The binder, an antibody Fv, covers a helical face of a DUF4164 domain-containing protein from an unclassified Aureimonas, a surface that mixes acidic, basic and nonpolar side chains. All structures and effects described here come from computation, not from experiment.

Target sequence: MTTAKNLMNAMDTALDTARAEYRNAVLALATDEERKHEASNRQPANVDSIHHARTRVIALDAAREELARVIEEGASLSSTS

Starting design: VH: EVKLVESEGGLVQPGSSMKFSCTASGFLLSVWQMAWVRQVPGKGLEWVANINKDSENIDYLDSLKSRFIISRDNAKNILYLQMSSLKSEDTATYYCARMRSSLVFKYWGQGTTLTVSS VL: DIVMTQSQKFMSTSVGDRVSVTCKASQNIFDFLAWYQQKPGQSPKALIYSADTRLSGVPDRFTGSGSGTDFTLTINNVQSEDLAYFCQQFLTSPWTFGGGTKLEIK

Modelled complex:
């Protein structure tokens, strides 16, 4: 009971952090694009960072959905009779 | 089966207050981020507010922030929207929505209509 | 605020056709885009997120594509109940929607 809630909170914190990192990386690139008036190459490190951040968000998002389903099934098994 | 049911809407005068409730069934509200989205006649969909599972992170459309309050009662599986100082531009169908962690509105209620008119 | 524009409010089509619904963002939103369907008298239903990823239970006749500012929802084998489609950006709040595209099915 407490362990499941702590795991969900930790998962939500990790997911919030991953989303923020992905969003910030994308916003930083978008801001740089607005400042440049010519076609300029993106920095290689920024591209790698965005890809890794996106992959992490996708994985954590899927895991969070499954964790919620498991918690709900556990609550159903202990449901009122 | 995930189900969201908004409380009955109505016709109210400008300056009035109103509170919508959204009763969730088929899932635990306490594990999900929730939102209100309204559908404004002639203008379409407009996000109103969202609230995380433990009410520690709440966000509003800036223009509504001073007049609208989103809240939740996880023990009762109910989401709320308190609206005050209502204006004619608040006339809309209001939807309760369950969010996916990627900030997508995955499940929606049937909607409830608020009309603000003299 | 990021403005989402669906330039065609109405599109005529027939059951079985292939149609493409377009959505344009006022700035680069990369792949932070979702598509919704709304049938008459019903609430919206999410179809696609991250520009091209179908939600569970969504038929593969719905395909999302695009990135940056220009996005497309392709609907194969249009059904009689396929009526309205909205895009939404989720890069930054406020989470804004397109004005919608309604299919007129003949």
């Amino acid at each position: 009971m407490t362990t499941a809630k702590n795991l969900m909170n930790a998962m939500d914190t990790a997911l919030d952090t991953a989303r923020a990192e992905y969003r910030n990386a994308v916003l930083a690139l978008a801001t740089d694009e607005e400042r440049k008036h010519e076609a300029s190459n993106r920095q290689p490190a920024n591209v790698d960072s965005i890809h890794h951040a996106r992959t992490r968000v996708i994985a954590l998002d899927a895991a969070r959905e499954e964790l919620a389903r498991v918690i709900e099934e556990g609550a159903s098994l202990s449901s009122t009779s | 089966e995930v189900k969201l049911v908004e409380s009955e809407g109505g016709l109210v005068q400008p300056g009035s207050s109103m509170k919508f409730s959204c009763t969730a069934s088929g899932f635990l509200l306490s594990v999900w981020q929730m939102a209100w989205v309204r559908q404004v006649p002639g203008k379409g969909l407009e996000w109103v507010a969202n609230i995380n599972k433990d009410s520690e992170n709440i966000d509003y459309l800036d223009s509504l922030k001073s007049r609208f309050i989103i809240s939740r009662d996880n023990a009762k599986n109910i989401l709320y929207l308190q609206m005050s100082s209502l204006k004619s531009e608040d006339t809309a169908t209001y939807y309760c929505a369950r969010m996916r962690s990627s900030l997508v509105f995955k499940y929606w209620g049937q909607g409830t209509t608020l009309t603000v008119s003299s | 605020d990021i403005v989402m524009t669906q330039s065609q409010k109405f599109m005529s089509t027939s059951v079985g056709d292939r149609v493409s619904v377009t959505c344009k963002a006022s700035q680069n939103i990369f792949d932070f885009l979702a598509w919704y369907q709304q049938k008459p008298g019903q609430s919206p239903k999410a179809l696609i997120y991250s520009a091209d990823t179908r939600l569970s239970g969504v038929p593969d006749r719905f395909t999302g594509s695009g990135s940056g500012t220009d996005f497309t929802l392709t609907i194969n084998n249009v059904q009689s109940e396929d009526l309205a489609y909205f895009c939404q950006q989720f890069l930054t709040s406020p989470w804004t929607f397109g004005g919608g595209t309604k299919l007129e099915i003949k």

Numbering is sequential along each chain, not a standard antibody scheme. Binder residues are marked heavy or light, and unmarked residues are the target's. Each step edits the best design so far and is compared with it.

Step 1 is heavy L28I + heavy R100Y + light Y49L. The leucine holds E72, the arginine forms a salt bridge with D61, and the tyrosine grazes D61. Predicted affinity decreases. Isoleucine keeps the E72 contacts, but heavy Y100 only packs against D61 and E65, so the lost charge pair is the likeliest cause.

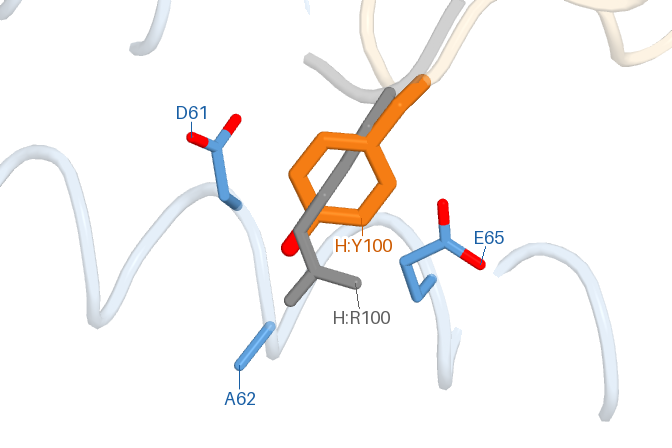
Heavy R100Y near D61 and E65, with the old side chain gray, the new one orange and target residues blue. The close-ups each come from a single predicted structure, whose polar contacts are dashed; the text follows the consensus of the predictions, so the two can differ.

Step 2 tries heavy S101D + light F32Y. The serine touches L15 and hydrogen-bonds to R19 and D61, while the phenylalanine lies against Y22 and V26. Predicted binding hardly changes. The aspartate gains a salt bridge with R19, perhaps offset by lost hydrogen bonds to D61 and the tyrosine's looser packing.

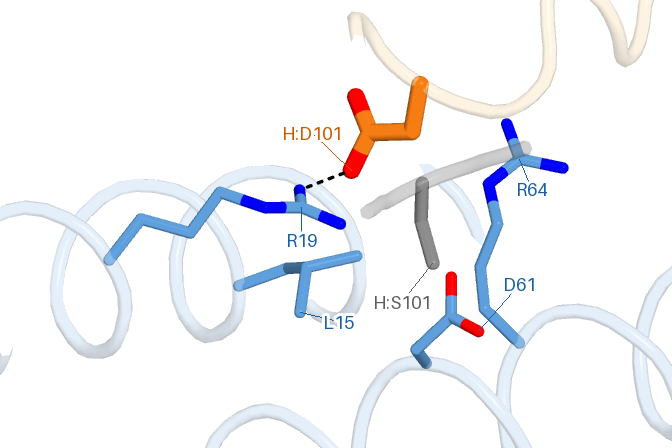
Heavy S101D among L15, R19 and D61.

Step 3 pairs heavy V31E with light F32Y again. The valine, in CDR-H1, packs against M8 and E72, and its backbone bonds to R64. This is predicted to destabilize the complex severely, and no reliable pose emerges. Since light F32Y was tolerated in step 2, suspicion falls on placing an acid beside nonpolar M8 and acidic E72.

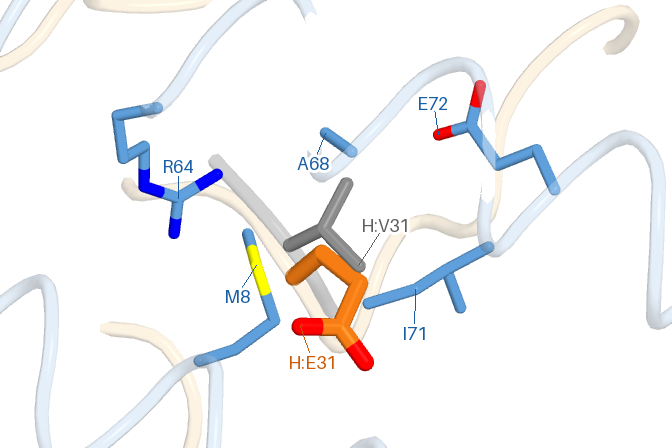
Heavy V31E near M8, R64 and E72.

Step 4 is heavy S101L + heavy L103V + light F30L. The serine contacts L15, R19 and D61, the leucine brushes R19 and R23, and the phenylalanine covers V26 and L29. The computed effect is neutral. Heavy L101 trades hydrogen bonds for packing on L15, D61 and R64, light L30 meets Y22, V26 and I50, and heavy V103 makes no lasting contact. The exchanges seem to balance.

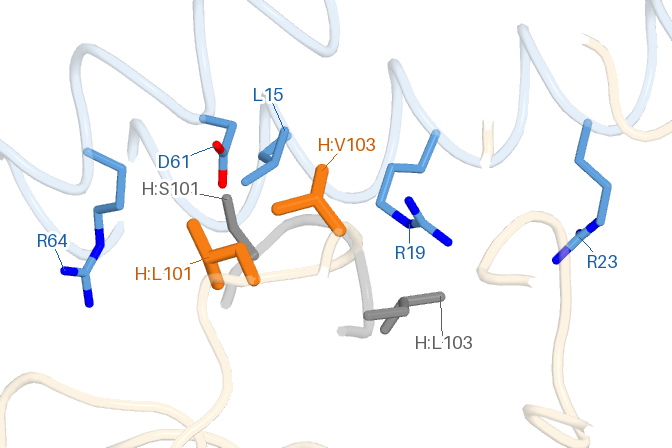
Heavy S101L + heavy L103V near L15, R19, R23 and D61.

Step 5 brings heavy V31L + heavy S102T. The valine sits against M8 and E72, and the serine's backbone bonds to D61. Predicted affinity increases, and both edits are carried forward. Leucine additionally reaches A68 and I71, while threonine hydrogen-bonds to R19. Fuller coverage of a nonpolar patch is a plausible reason, though neither edit is tested alone.

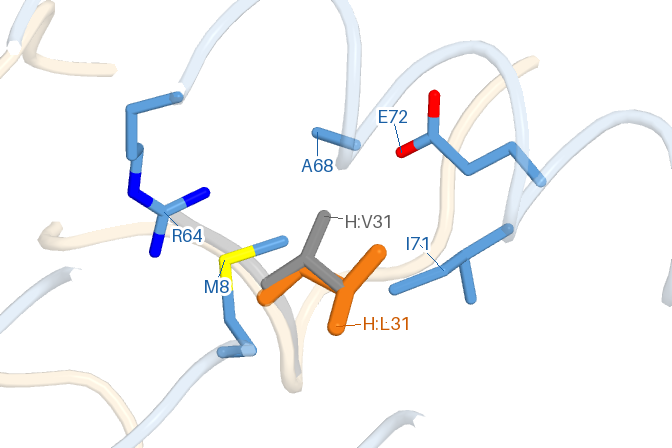
Heavy V31L beside M8, A68 and I71.

Step 6 combines heavy L31T + heavy S101L + heavy T102R + light Y49F. The leucine fills that patch, the threonine bonds to R19, and the serine and tyrosine barely reach the target. The set is computed to be highly unfavorable. Heavy T31 loses A68, I71 and E72, and heavy R102 puts positive charge beside R19. Lost packing and repulsion probably both contribute.

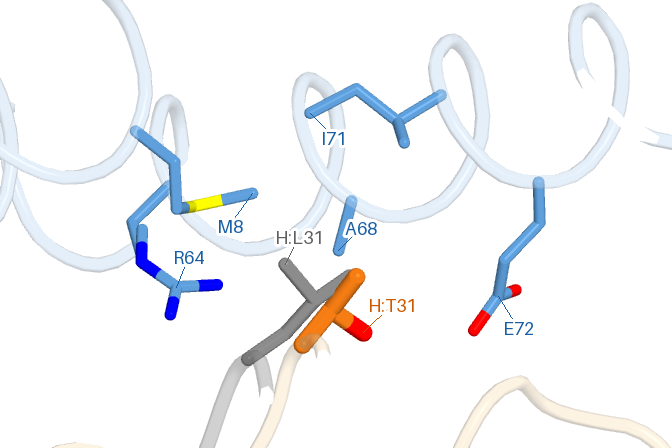
Heavy L31T near M8, A68 and I71.

Step 7 is heavy L31T + heavy K53G + heavy R100T. Besides the patch-filling leucine, it replaces a lysine bound to N9 and D12 and an arginine now bridging D61 and E65. Predicted affinity decreases sharply. The model cannot place the binder with confidence, so blaming the removal of several anchors at once is only an inference.

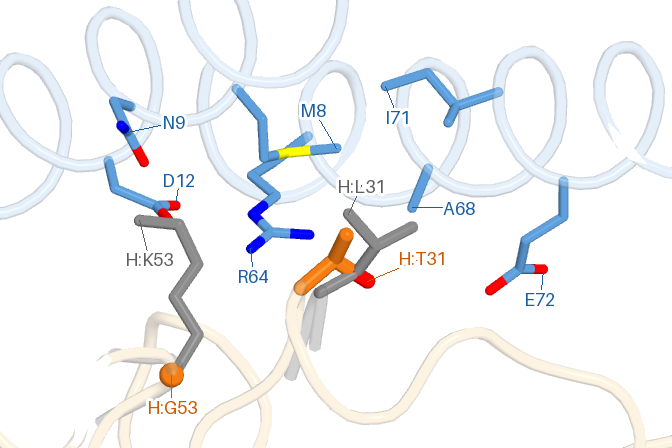
Heavy L31T + heavy K53G near M8, N9, D12 and I71.

In step 8, heavy L28I + light S93T, the leucine packs on E72 and bonds to it through the backbone, while the serine has no steady partner. Predicted affinity stays level. Isoleucine makes the same E72 contacts and threonine makes none, as might be expected of such conservative swaps.

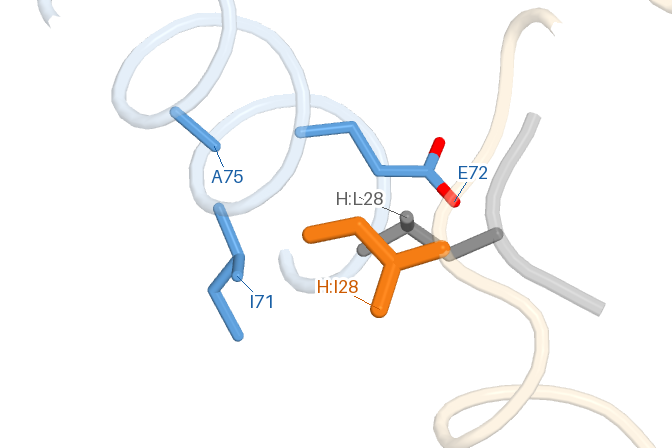
Heavy L28I beside E72 and A75.

Step 9 tests heavy F27W + light F32R. The first ring skims E72 and the second rests on Y22. The complex is predicted to be about as stable as before. Tryptophan still only skims E72 and arginine also packs on Y22, suggesting that the light-chain contact does not require a ring.

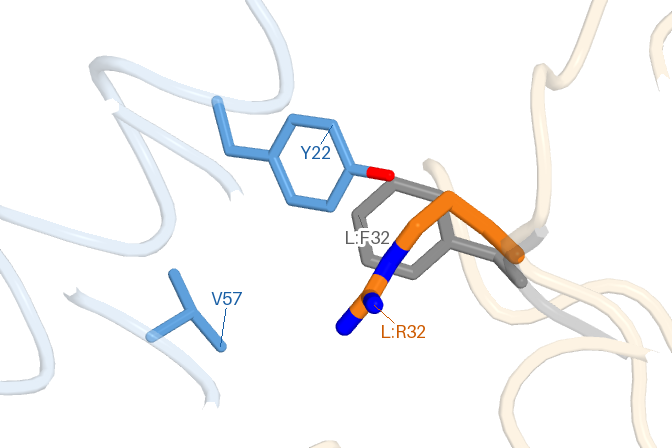
Light F32R near Y22 and V57.

Step 10 is heavy K53Q + light F90Y. The lysine binds N9 and D12 but lies close to positive R64, and the phenylalanine grazes R19. Computed binding is essentially unchanged. Glutamine hydrogen-bonds to D12, and tyrosine finds no stable contact. Losing the salt bridge may be compensated by relief of the repulsion.

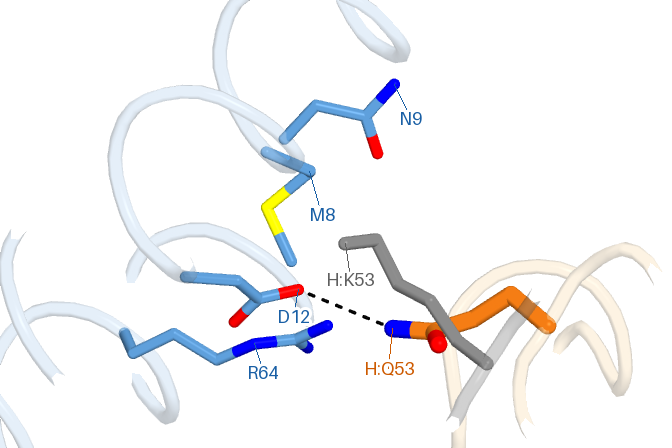
Heavy K53Q near N9, D12 and R64.

Step 11 makes light T53L + light F90Y + light L91D. The threonine has no regular contact, the phenylalanine brushes R19, and the leucine's backbone bonds to R23. The trio is predicted to strengthen binding and is kept. Light D91 adds a salt bridge to R23 and light L53 packs on I58. Both match their partners' chemistry and look more important than light Y90, which only grazes R23.

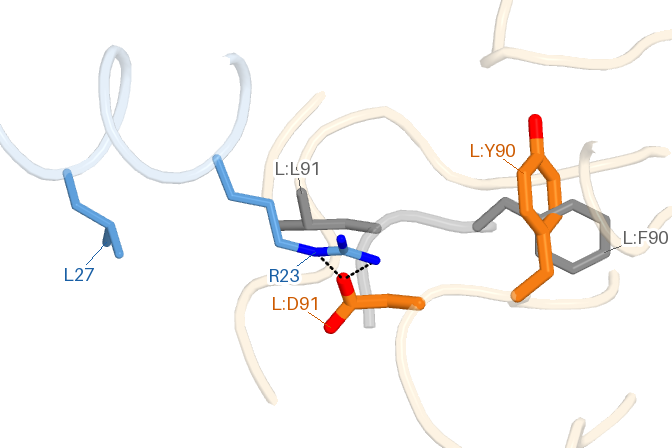
Light L91D + light F90Y near R23 and L27.

Step 12 is heavy L28I + heavy W32R + heavy M99A + heavy K106E. The leucine touches M1 and E72, and the tryptophan lies over E65 and A68 while bonding to E72. The methionine has no steady contact, and the lysine pairs with E65. The combination is computed to be favorable and becomes the best design so far. Heavy R32 forms salt bridges with both E65 and E72, which may outweigh the like charge that heavy E106 brings near E65. Credit cannot be assigned to one edit.

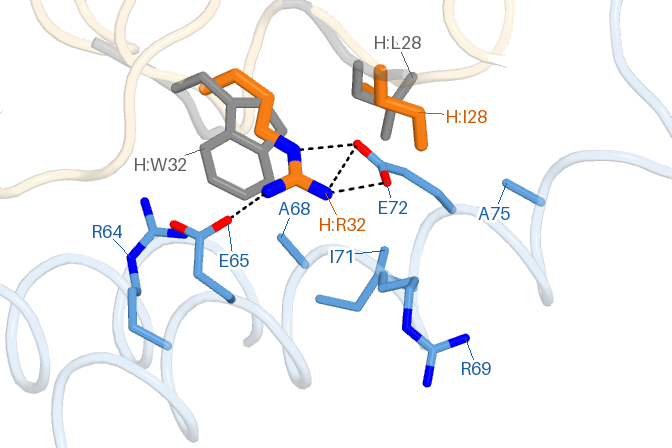
Heavy W32R + heavy L28I near E65, A68 and E72.

Step 13 applies heavy I28L + heavy S55G + heavy T102S. The isoleucine holds E72, the serine has no regular partner, and the threonine now packs on L15. Predicted affinity holds steady. Leucine keeps the E72 contacts and heavy S102 gives up L15, while heavy K53 regains its salt bridge with D12, possibly evening things out.

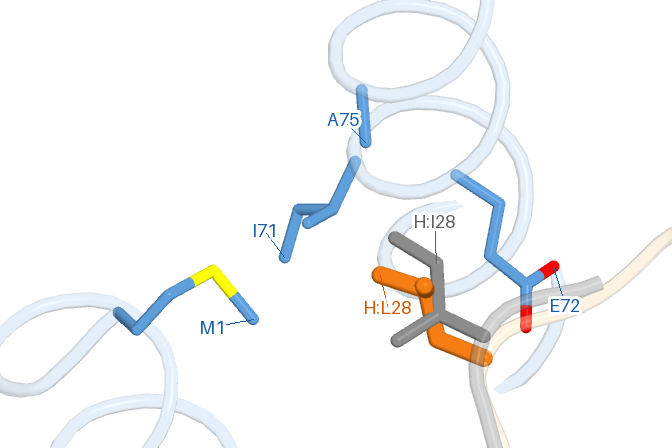
Heavy I28L beside I71 and E72.

Step 14 is heavy F27Y + heavy R32G + heavy E106R. The phenylalanine skims E72, the arginine bridges E65 and E72, and the glutamate sits near E65. This is predicted to weaken binding. Tyrosine packs on E72, but neither heavy G32 nor heavy R106 holds the target, and heavy L31 slips off M8 and A68. Stripping the side chain from heavy 32 is the probable cost.

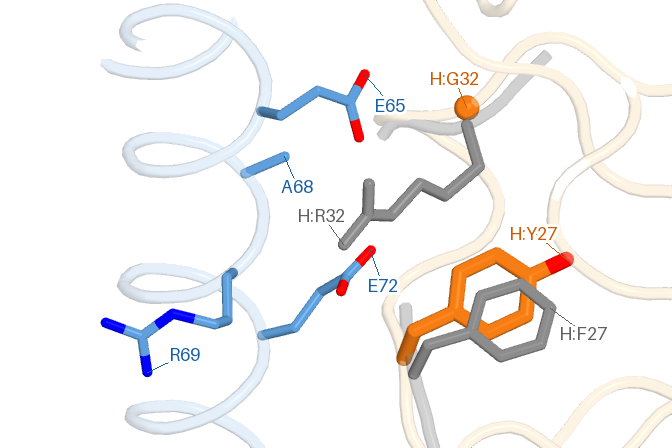
Heavy R32G + heavy F27Y near E65, A68 and E72.

Step 15, heavy R100H + light D52W, replaces an arginine paired with D61 and an aspartate paired with R54. It is predicted to destabilize the complex greatly. Histidine only packs on E65, and tryptophan only on R54. Packing apparently cannot make up for both salt bridges.

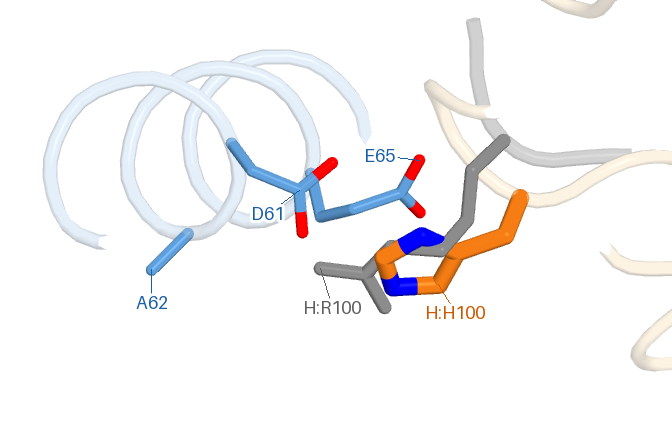
Heavy R100H near D61 and E65.

Step 16 is heavy I28L + heavy R32Y + heavy T102S. The old residues contact E72, the E65/E72 pair and L15, respectively. No clear change in affinity is predicted. Tyrosine packs on A68 and E72 and hydrogen-bonds to E72, while heavy K53 again pairs with D12. A large hydrogen-bonding ring thus seems able to stand in for arginine here.

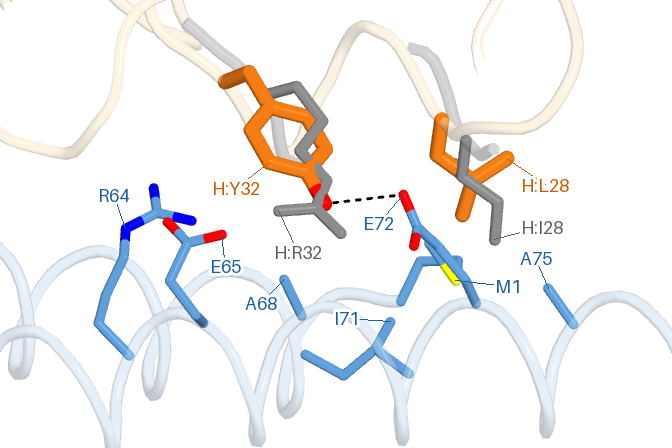
Heavy R32Y + heavy I28L near E65, A68 and E72.

The best design overall comes from step 12 and carries the edits of steps 5, 11 and 12. Its interface is modelled with confidence, and its predicted affinity is far above the starting design's.

Final design: VH: EVKLVESEGGLVQPGSSMKFSCTASGFILSLRQMAWVRQVPGKGLEWVANINKDSENIDYLDSLKSRFIISRDNAKNILYLQMSSLKSEDTATYYCARARSTLVFEYWGQGTTLTVSS VL: DIVMTQSQKFMSTSVGDRVSVTCKASQNIFDFLAWYQQKPGQSPKALIYSADLRLSGVPDRFTGSGSGTDFTLTINNVQSEDLAYFCQQYDTSPWTFGGGTKLEIK

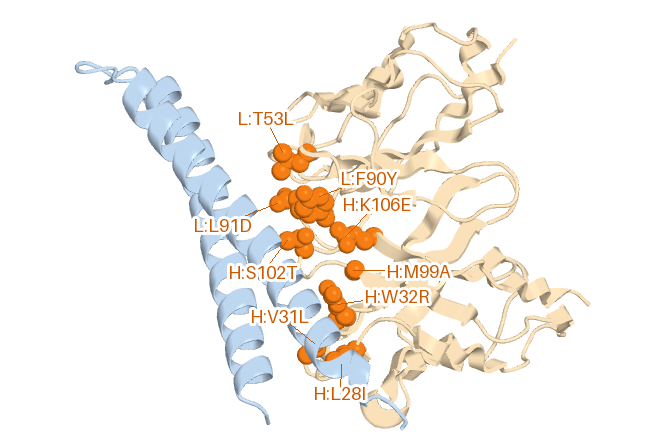
The final complex, with the target pale blue, the binder pale orange and side chains that differ from the start as orange spheres.

For this target, the predictions favor matched charges together with well-fitted nonpolar contacts, although every step changed several residues and single-position advice is inferred. On the acidic side, they favor arginine at heavy 100 for D61, and a large hydrogen-bond donor such as arginine or tyrosine at heavy 32, facing E65 and E72. On the basic side, they favor aspartates at light 31 and 52 for R54, and at light 91 for R23. Leucine suits heavy 31, over M8, A68 and I71, and light 53, against I58. There is more latitude at heavy 28, heavy 101 and light 32.

The changes to avoid are those that accompany predicted losses: glutamate or threonine at heavy 31, glycine at heavy 32, a positive charge at heavy 102 beside R19, and giving up the salt bridges made by heavy R100 and light D52.